# Side-chain preferences of a nanobody against a DUF5678 domain-containing protein

The target is a DUF5678 domain-containing protein from Paenibacillaceae.

Target sequence: MSDLRWNEVQERFPNEWVVFEATKAYSKEGQRYIEEMTVIDVFEDSSKALKRYSELHQQAPHREYCFFHTSRPEVVARERYMGIRGPR

Starting nanobody, numbered sequentially along the chain: QVQLVESGGGLVQAGGSLRLSCAASGFTVSSYTMAWFRRAPGKEREFVAAIRSGDSFTYYTDSVKGRFTISRDHAKNTVSLQMNSLRPEDTAVYYCARRDEPGGLFFPSYYKYWGQGTRVTVSA

Computed backbone of the complex, before any changes:
């Protein structure tokens, strides 16, 4: 899958839970901003997305995996809550 | 009992077109996300296209976007894949599958029900 910006993910996968790897991101004022990502899969259910995220994280904890619903206007997470990089 | 039967495969020259059909029984196709996968010789099944339950939103792998069109016919309870501008790398056995609820989209492990496959060969 090609690297995408969030608006491109939202256009391609509307109303889906998206599991992705951040490929371009930066931190500012305790927040992590994700600019580009590679989509791994999409799910209708948050619990299945969480399960997939957890599997990926266990296999490669150093890689920046995330999941968000495409209804969110942007992909930003509080950096000091690293274990809560998923939806919310 | 859930059954999926693909048809429409064959031999076609590069640049040509084929239309695959998947006849479903035991369930209503519009109630499920339906997908096409393909398996080229010596490779694993890969995602090609899907049509979402409800709103019929469509998904395509990058290599087929703009050339392939997935659709469904509620009255016939079928899913179709119109394949235009075919290339030799599209040569594969094509499979129709029903997405298990809820599951991922892109990987075969999320699909419980599969057709037998229909062979597509694209010659140079």
């Amino acid at each position: 899958m090609s690297d995408l910006r969030w608006n491109e993910v939202q256009e391609r996968f509307p109303n889906e839970w998206v599991v992705f790897e951040a490929t371009k991101a930066y931190s500012k004022e305790g927040q992590r901003y994700i600019e580009e990502m590679t989509v791994i899969d999409v799910f209708e259910d948050s619990s299945k997305a969480l399960k997939r995220y957890s599997e990926l994280h266990q296999q490669a904890p150093h890689r920046e995996y995330c999941f968000f619903h495409t209804s969110r206007p942007e992909v930003v997470a509080r950096e000091r809550y690293m274990g809560i990089r998923g939806p919310r | 009992q859930v059954q999926l039967v693909e048809s429409g495969g064959g031999l076609v020259q590069a640049g040509g077109s084929l239309r695959l059909s998947c006849a479903a029984s035991g369930f209503t196709v519009s109630s499920y996300t339906m997908a096409w996968f393909r398996r080229a010789p010596g490779k694993e099944r890969e995602f090609v296209a899907a049509i979402r339950s409800g709103d019929s939103f469509t998904y395509y792998t990058d290599s087929v976007k703009g050339r392939f069109t997935i659709s469904r016919d509620h009255a016939k309870n079928t899913v179709s894949l119109q394949m235009n501008s075919l290339r030799p790398e599209d040569t594969a056995v094509y499979y129709c599958a029903r997405r298990d609820e809820p599951g991922g989209l892109f990987f075969p492990s999320y699909y419980k029900y599969w057709g037998q496959g229909t062979r597509v060969t694209v010659s140079a």

The structures and binding effects described here, however plausible, are computed predictions and not measurements.

## The loops facing target E16 and D41 to K48

The first step swaps S to K at position 53, in the binder's CDR2, and the model suggests that this boosts affinity. Serine only grazes target E44, whereas lysine forms a salt bridge with it. A longer, positively charged side chain appears to suit this acidic loop, and the variant becomes the working design.

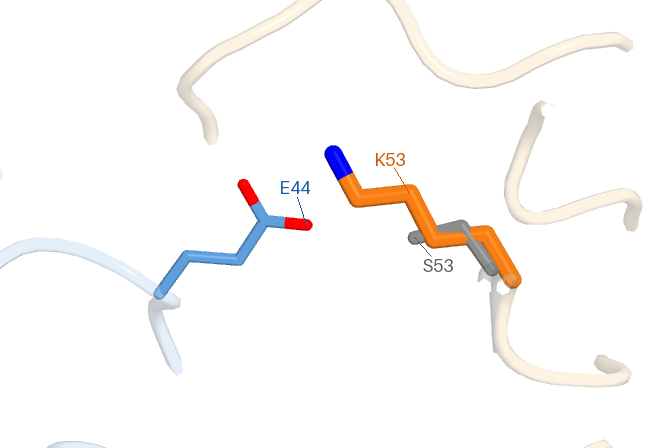
S to K at position 53 beside target E44, with the old side chain gray, the new one orange and target residues blue. The close-ups each come from a single predicted structure, whose polar contacts are dashed; only those that persist from model to model count as bonds in the text.

With F to L at position 106, in CDR3, the binder is predicted to grip far less tightly. Binder F106 rests against target M1, F13, I40 and D41, and its backbone hydrogen-bonds to D41. The leucine variant cannot be placed reliably on the target, suggesting that a smaller hydrophobic group cannot replace the ring.

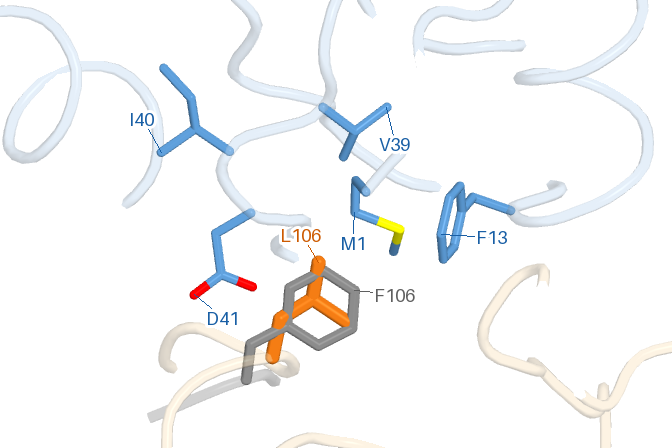
F to L at position 106, with target M1, F13, I40 and D41.

In silico, swapping P to Q at position 102 of CDR3 should raise affinity. Proline brushes target E44, D45 and K48, while glutamine brushes only K48, and binder F106 loses its packing against target I40. These contacts do not explain the gain, although release from proline's backbone constraint may contribute. Q102 joins K53 in the working design.

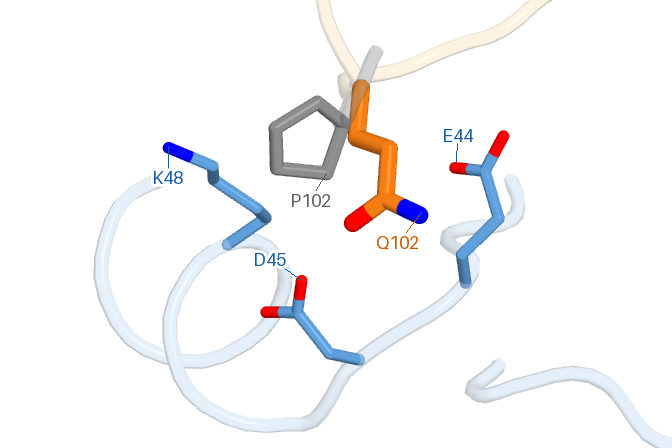
P to Q at position 102, with target E44, D45 and K48.

The variant carrying R to W at position 52 of CDR2, modelled with the target, seems a much weaker binder. Arginine forms a salt bridge with target E16, and with tryptophan no dependable complex emerges. A bulky, neutral ring presumably cannot stand in for that charge pairing, and the binder keeps R52.

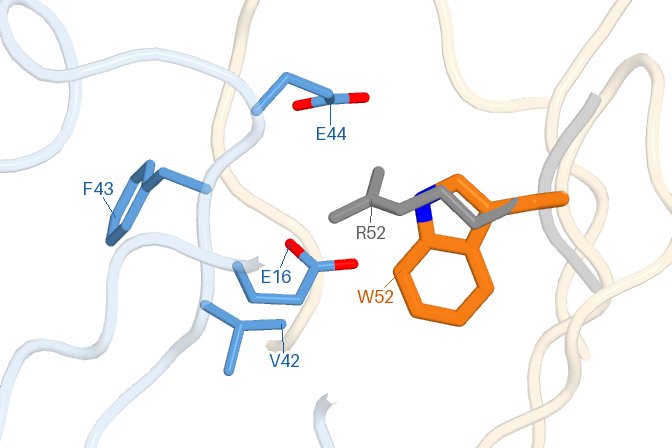
R to W at binder position 52, with target E16 and V42 to E44.

According to the model, G to L at position 104 of CDR3 probably lowers affinity sharply. Glycine lies lightly against target D41, V42 and F43, and the leucine variant finds no convincing fit. The loop may pass too close to this strand to accommodate a branched side chain.

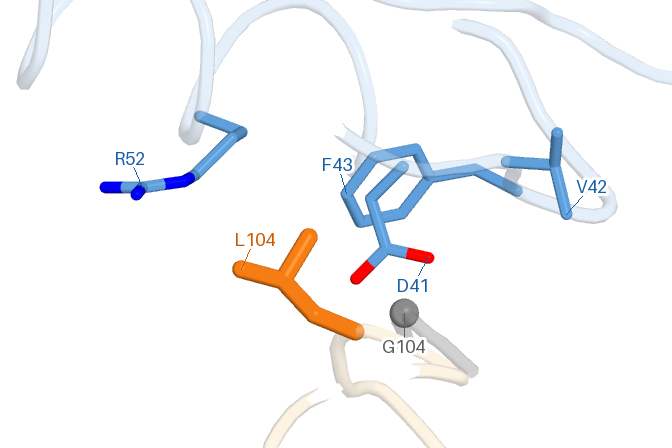
G to L at position 104, with target D41, V42 and F43.

The form combining R to V at position 52 with G to Y at position 103 is expected to hold the target far more loosely. Valine cannot reproduce the salt bridge to target E16, and tyrosine adds bulk where glycine skims target V42 and F43. The binding geometry becomes uncertain, and the effects of the two swaps cannot be separated.

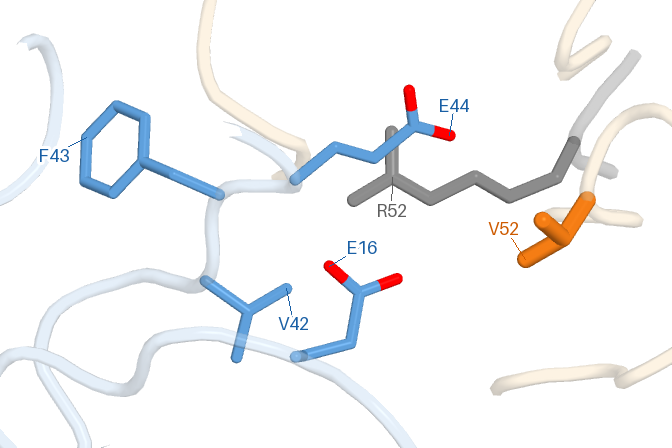
R to V at binder position 52, with target E16 and V42 to E44.

## CDR3 along the target strand from V39 to F43

By computation, Y to R at position 110 should greatly reduce affinity. Tyrosine packs against target F43, whereas arginine finds no lasting partner. Binder R99 also loses its salt bridge to target E44, and binder L105 and F106 lose their backbone hydrogen bonds to target D41. New hydrogen bonds from binder Q102 to target E44 and D45 do not compensate. The aromatic pairing may therefore help position the whole loop, and Y110 stays.

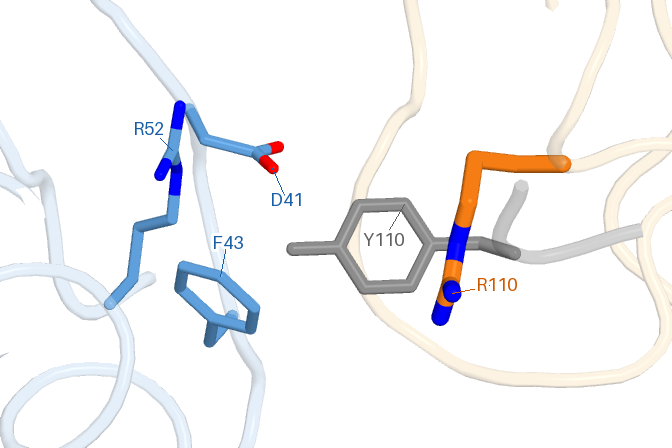
Y to R at position 110, with target D41, F43 and R52.

Modelled in complex, the variant with F to S at position 107 seems to bind about as well as the working design. Packing against target D41 dwindles to a light touch, while binder R99 gains a salt bridge to target E16. The ring appears dispensable, perhaps because it gains little from an acidic neighbour, but the swap is not carried forward.

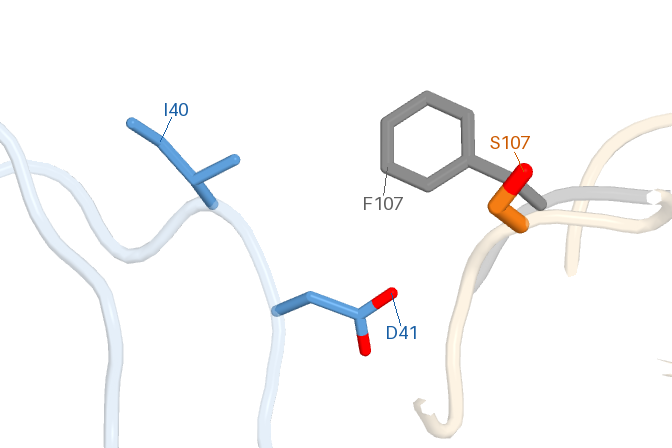
F to S at position 107, with target I40 and D41.

The model indicates that G to W at position 104 probably causes a large drop in affinity. Where glycine just meets target D41 to F43, the variant has no well-defined placement. As with leucine, crowding against the strand is a likely cause.

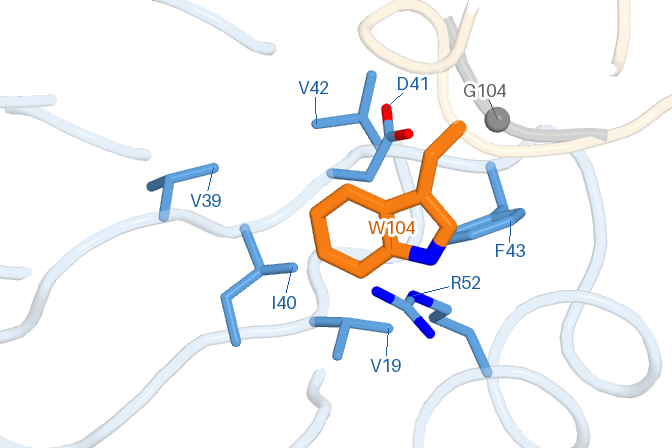
G to W at position 104, with the target strand from V39 to F43.

With F to H at position 106, the predicted grip is far weaker. Phenylalanine lies against target M1, F13 and D41, but histidine yields no trustworthy arrangement. Its ring is smaller and more polar, so aromatic character alone seems insufficient for this partly hydrophobic patch.

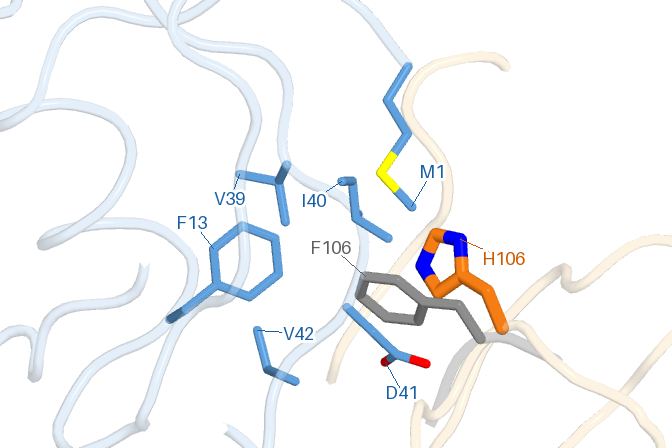
F to H at position 106, with target M1, F13 and D41.

In silico, G to A at position 104 should lower affinity, though less severely than the larger replacements. Alanine turns glycine's light touch into packing against target F43. Elsewhere, binder R99 gains a salt bridge to target E16, Q102 packs against target D45, and the F107 backbone hydrogen-bonds to target D41. These added contacts do not account for the decline. Even a methyl group may strain a loop shaped around glycine, and the working design retains G104.

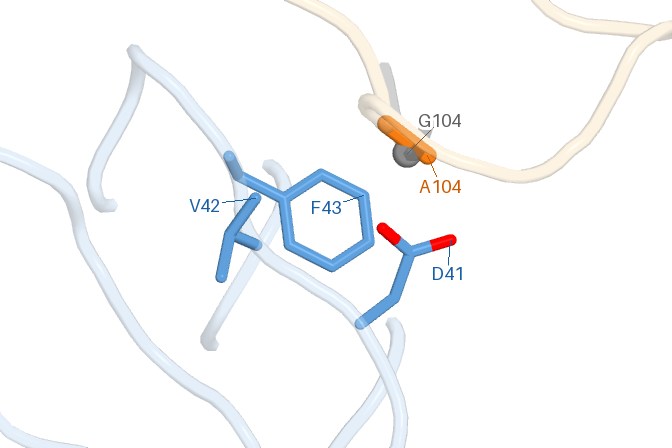
G to A at position 104, with target D41, V42 and F43.

## CDR2 and CDR3 across the target's loops and strand

The variant pairing R to P at position 52 with Y to W at position 59 appears, when modelled, to be a far weaker binder. In the working design, both residues engage target E16, arginine through a salt bridge and tyrosine through a hydrogen bond, and tyrosine also rests on target F13. The variant has no reliable binding mode. Loss of the charge, loss of the hydroxyl or proline's rigidity could each contribute.

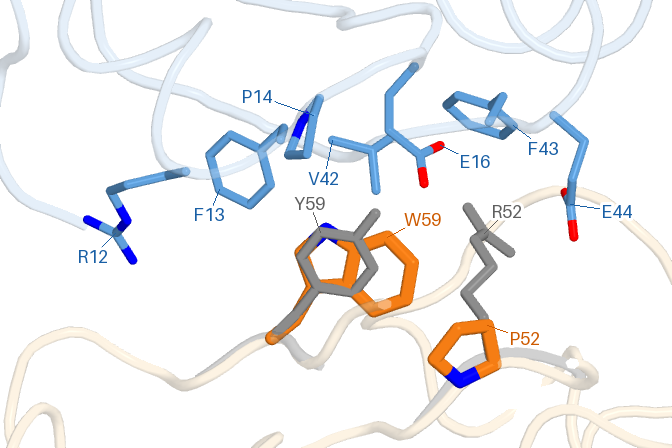
R to P at binder position 52 and Y to W at position 59, with target F13, P14 and E16.

Per the model, R to Y at position 52 together with F to Y at position 106 probably cuts affinity steeply. The first swap removes the charge facing target E16, and the second adds a hydroxyl to the ring that meets target M1, F13 and D41. No credible complex results. Since tryptophan at position 52 is already damaging alone, this step says little about tyrosine at 106.

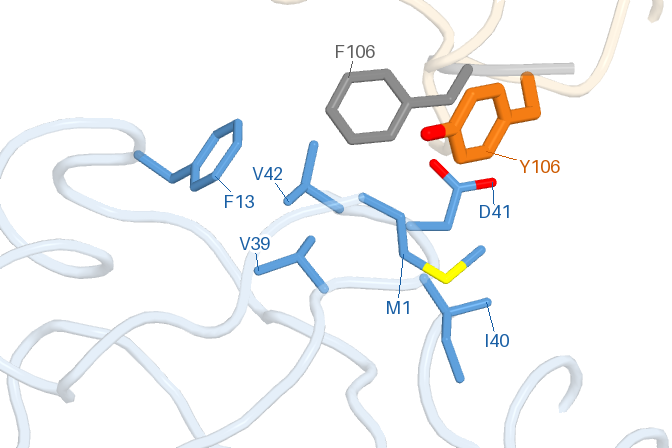
F to Y at position 106, with target M1, F13 and D41.

The form with G to W at position 104 and F to Y at position 107 is computed to grip much less tightly. Both original residues border target D41, and the variant cannot be positioned with confidence. Tryptophan at 104 behaves this way by itself, so it is probably sufficient to explain the result.

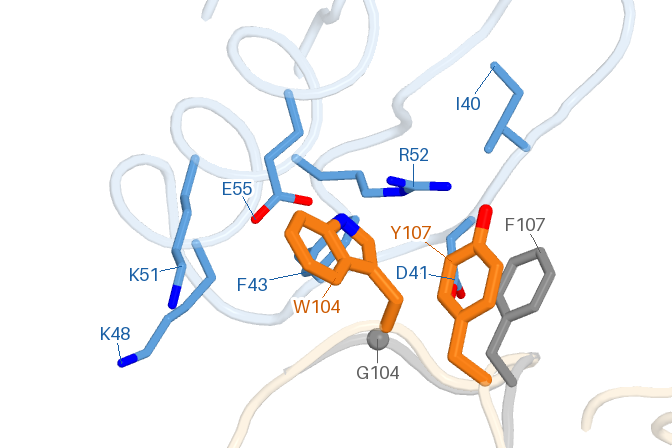
G to W at position 104 and F to Y at position 107, with target I40, D41, F43 and R52.

By computation, Q to G at position 102 with S to E at position 109 should raise affinity substantially. Glutamine merely brushes target K48, whereas the glycine backbone hydrogen-bonds to target E44 and to the backbone of D45. Binder R99 gains a salt bridge to target E16 and packing against E44, and the backbone of binder E101 hydrogen-bonds to target K48.

Neither serine nor glutamate at 109 makes a persistent contact. The contacts thus suggest that glycine lets the loop settle closer, although neither swap is tested alone. Both enter the working design.

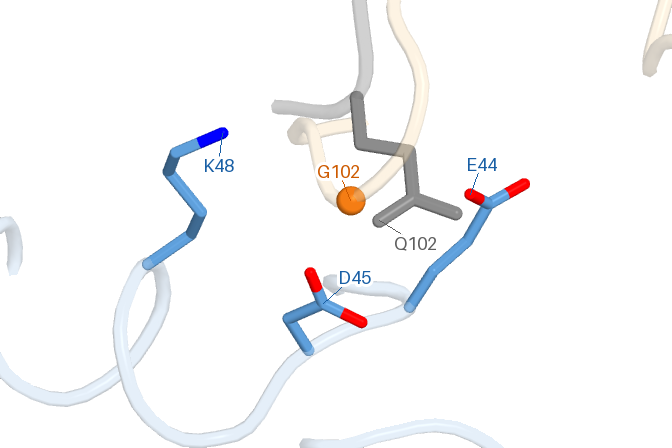
Q to G at position 102, with target E44, D45 and K48.

The variant with F to A at position 57 and F to S at position 107 is, as modelled, seemingly a weaker binder. Binder F57 covers target R12 and P14, contacts that alanine does not maintain, while serine again only grazes target D41. Because the swap at 107 makes little difference in the earlier background, loss of the CDR2 ring is the likelier cause.

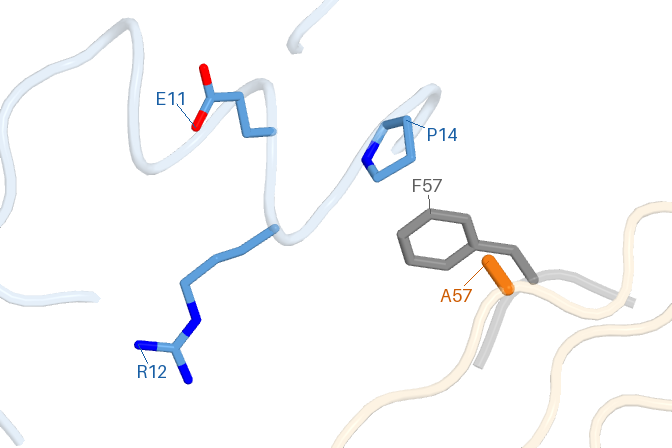
F to A at position 57, with target E11, R12 and P14.

In silico, R to G at position 52 with G to A at position 102 should lower affinity greatly. Glycine at 52 gives up the salt bridge to target E16 and a hydrogen bond to the P14 backbone. Nearby, binder F57 trades target R12 for E16, Y59 loses its hydrogen bond to target E16, and framework D62 loses its salt bridge to target R12. Alanine at 102 rests against target K48 but lacks glycine's backbone bonds to E44 and D45. Both regions are disturbed, so neither swap can be assigned the whole effect.

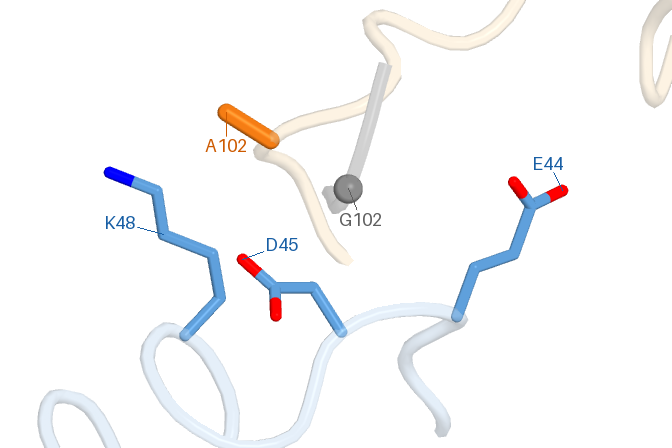
G to A at position 102, with target E44, D45 and K48.

## The interface as a whole

The best design of the series carries S to K at position 53, P to G at position 102 and S to E at position 109. It ranks far above the start in predicted binding, and its interface is modelled with confidence.

Its sequence is: QVQLVESGGGLVQAGGSLRLSCAASGFTVSSYTMAWFRRAPGKEREFVAAIRKGDSFTYYTDSVKGRFTISRDHAKNTVSLQMNSLRPEDTAVYYCARRDEGGGLFFPEYYKYWGQGTRVTVSA

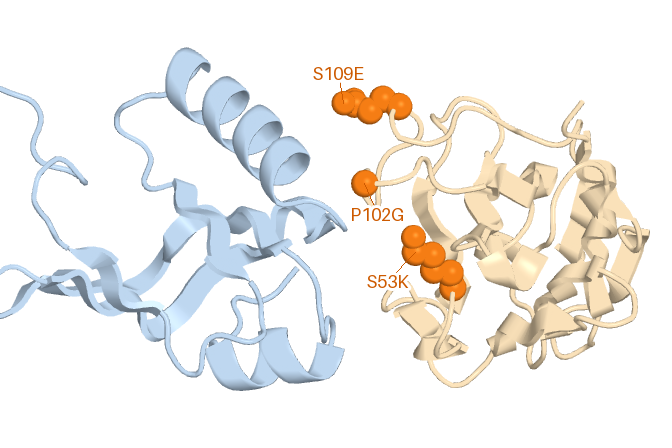
The whole final complex, with the target pale blue, the binder pale orange and side chains that differ from the start as orange spheres.

The predictions favor positive charge opposite target E16 and E44, supplied by binder R52, K53 and R99. They also favor aromatic packing: binder F106 and Y59 against target F13, Y110 against target F43, and probably F57 against target R12 and P14. Along target D41 to D45, CDR3 is modelled to bind largely through its backbone, with glycine preferred at 104 and probably at 102, while position 107 tolerates serine.

The predictions argue against replacing binder R52, substituting leucine or histidine for F106, exchanging Y110 for arginine, or adding bulk at position 104, even when it brings new contacts.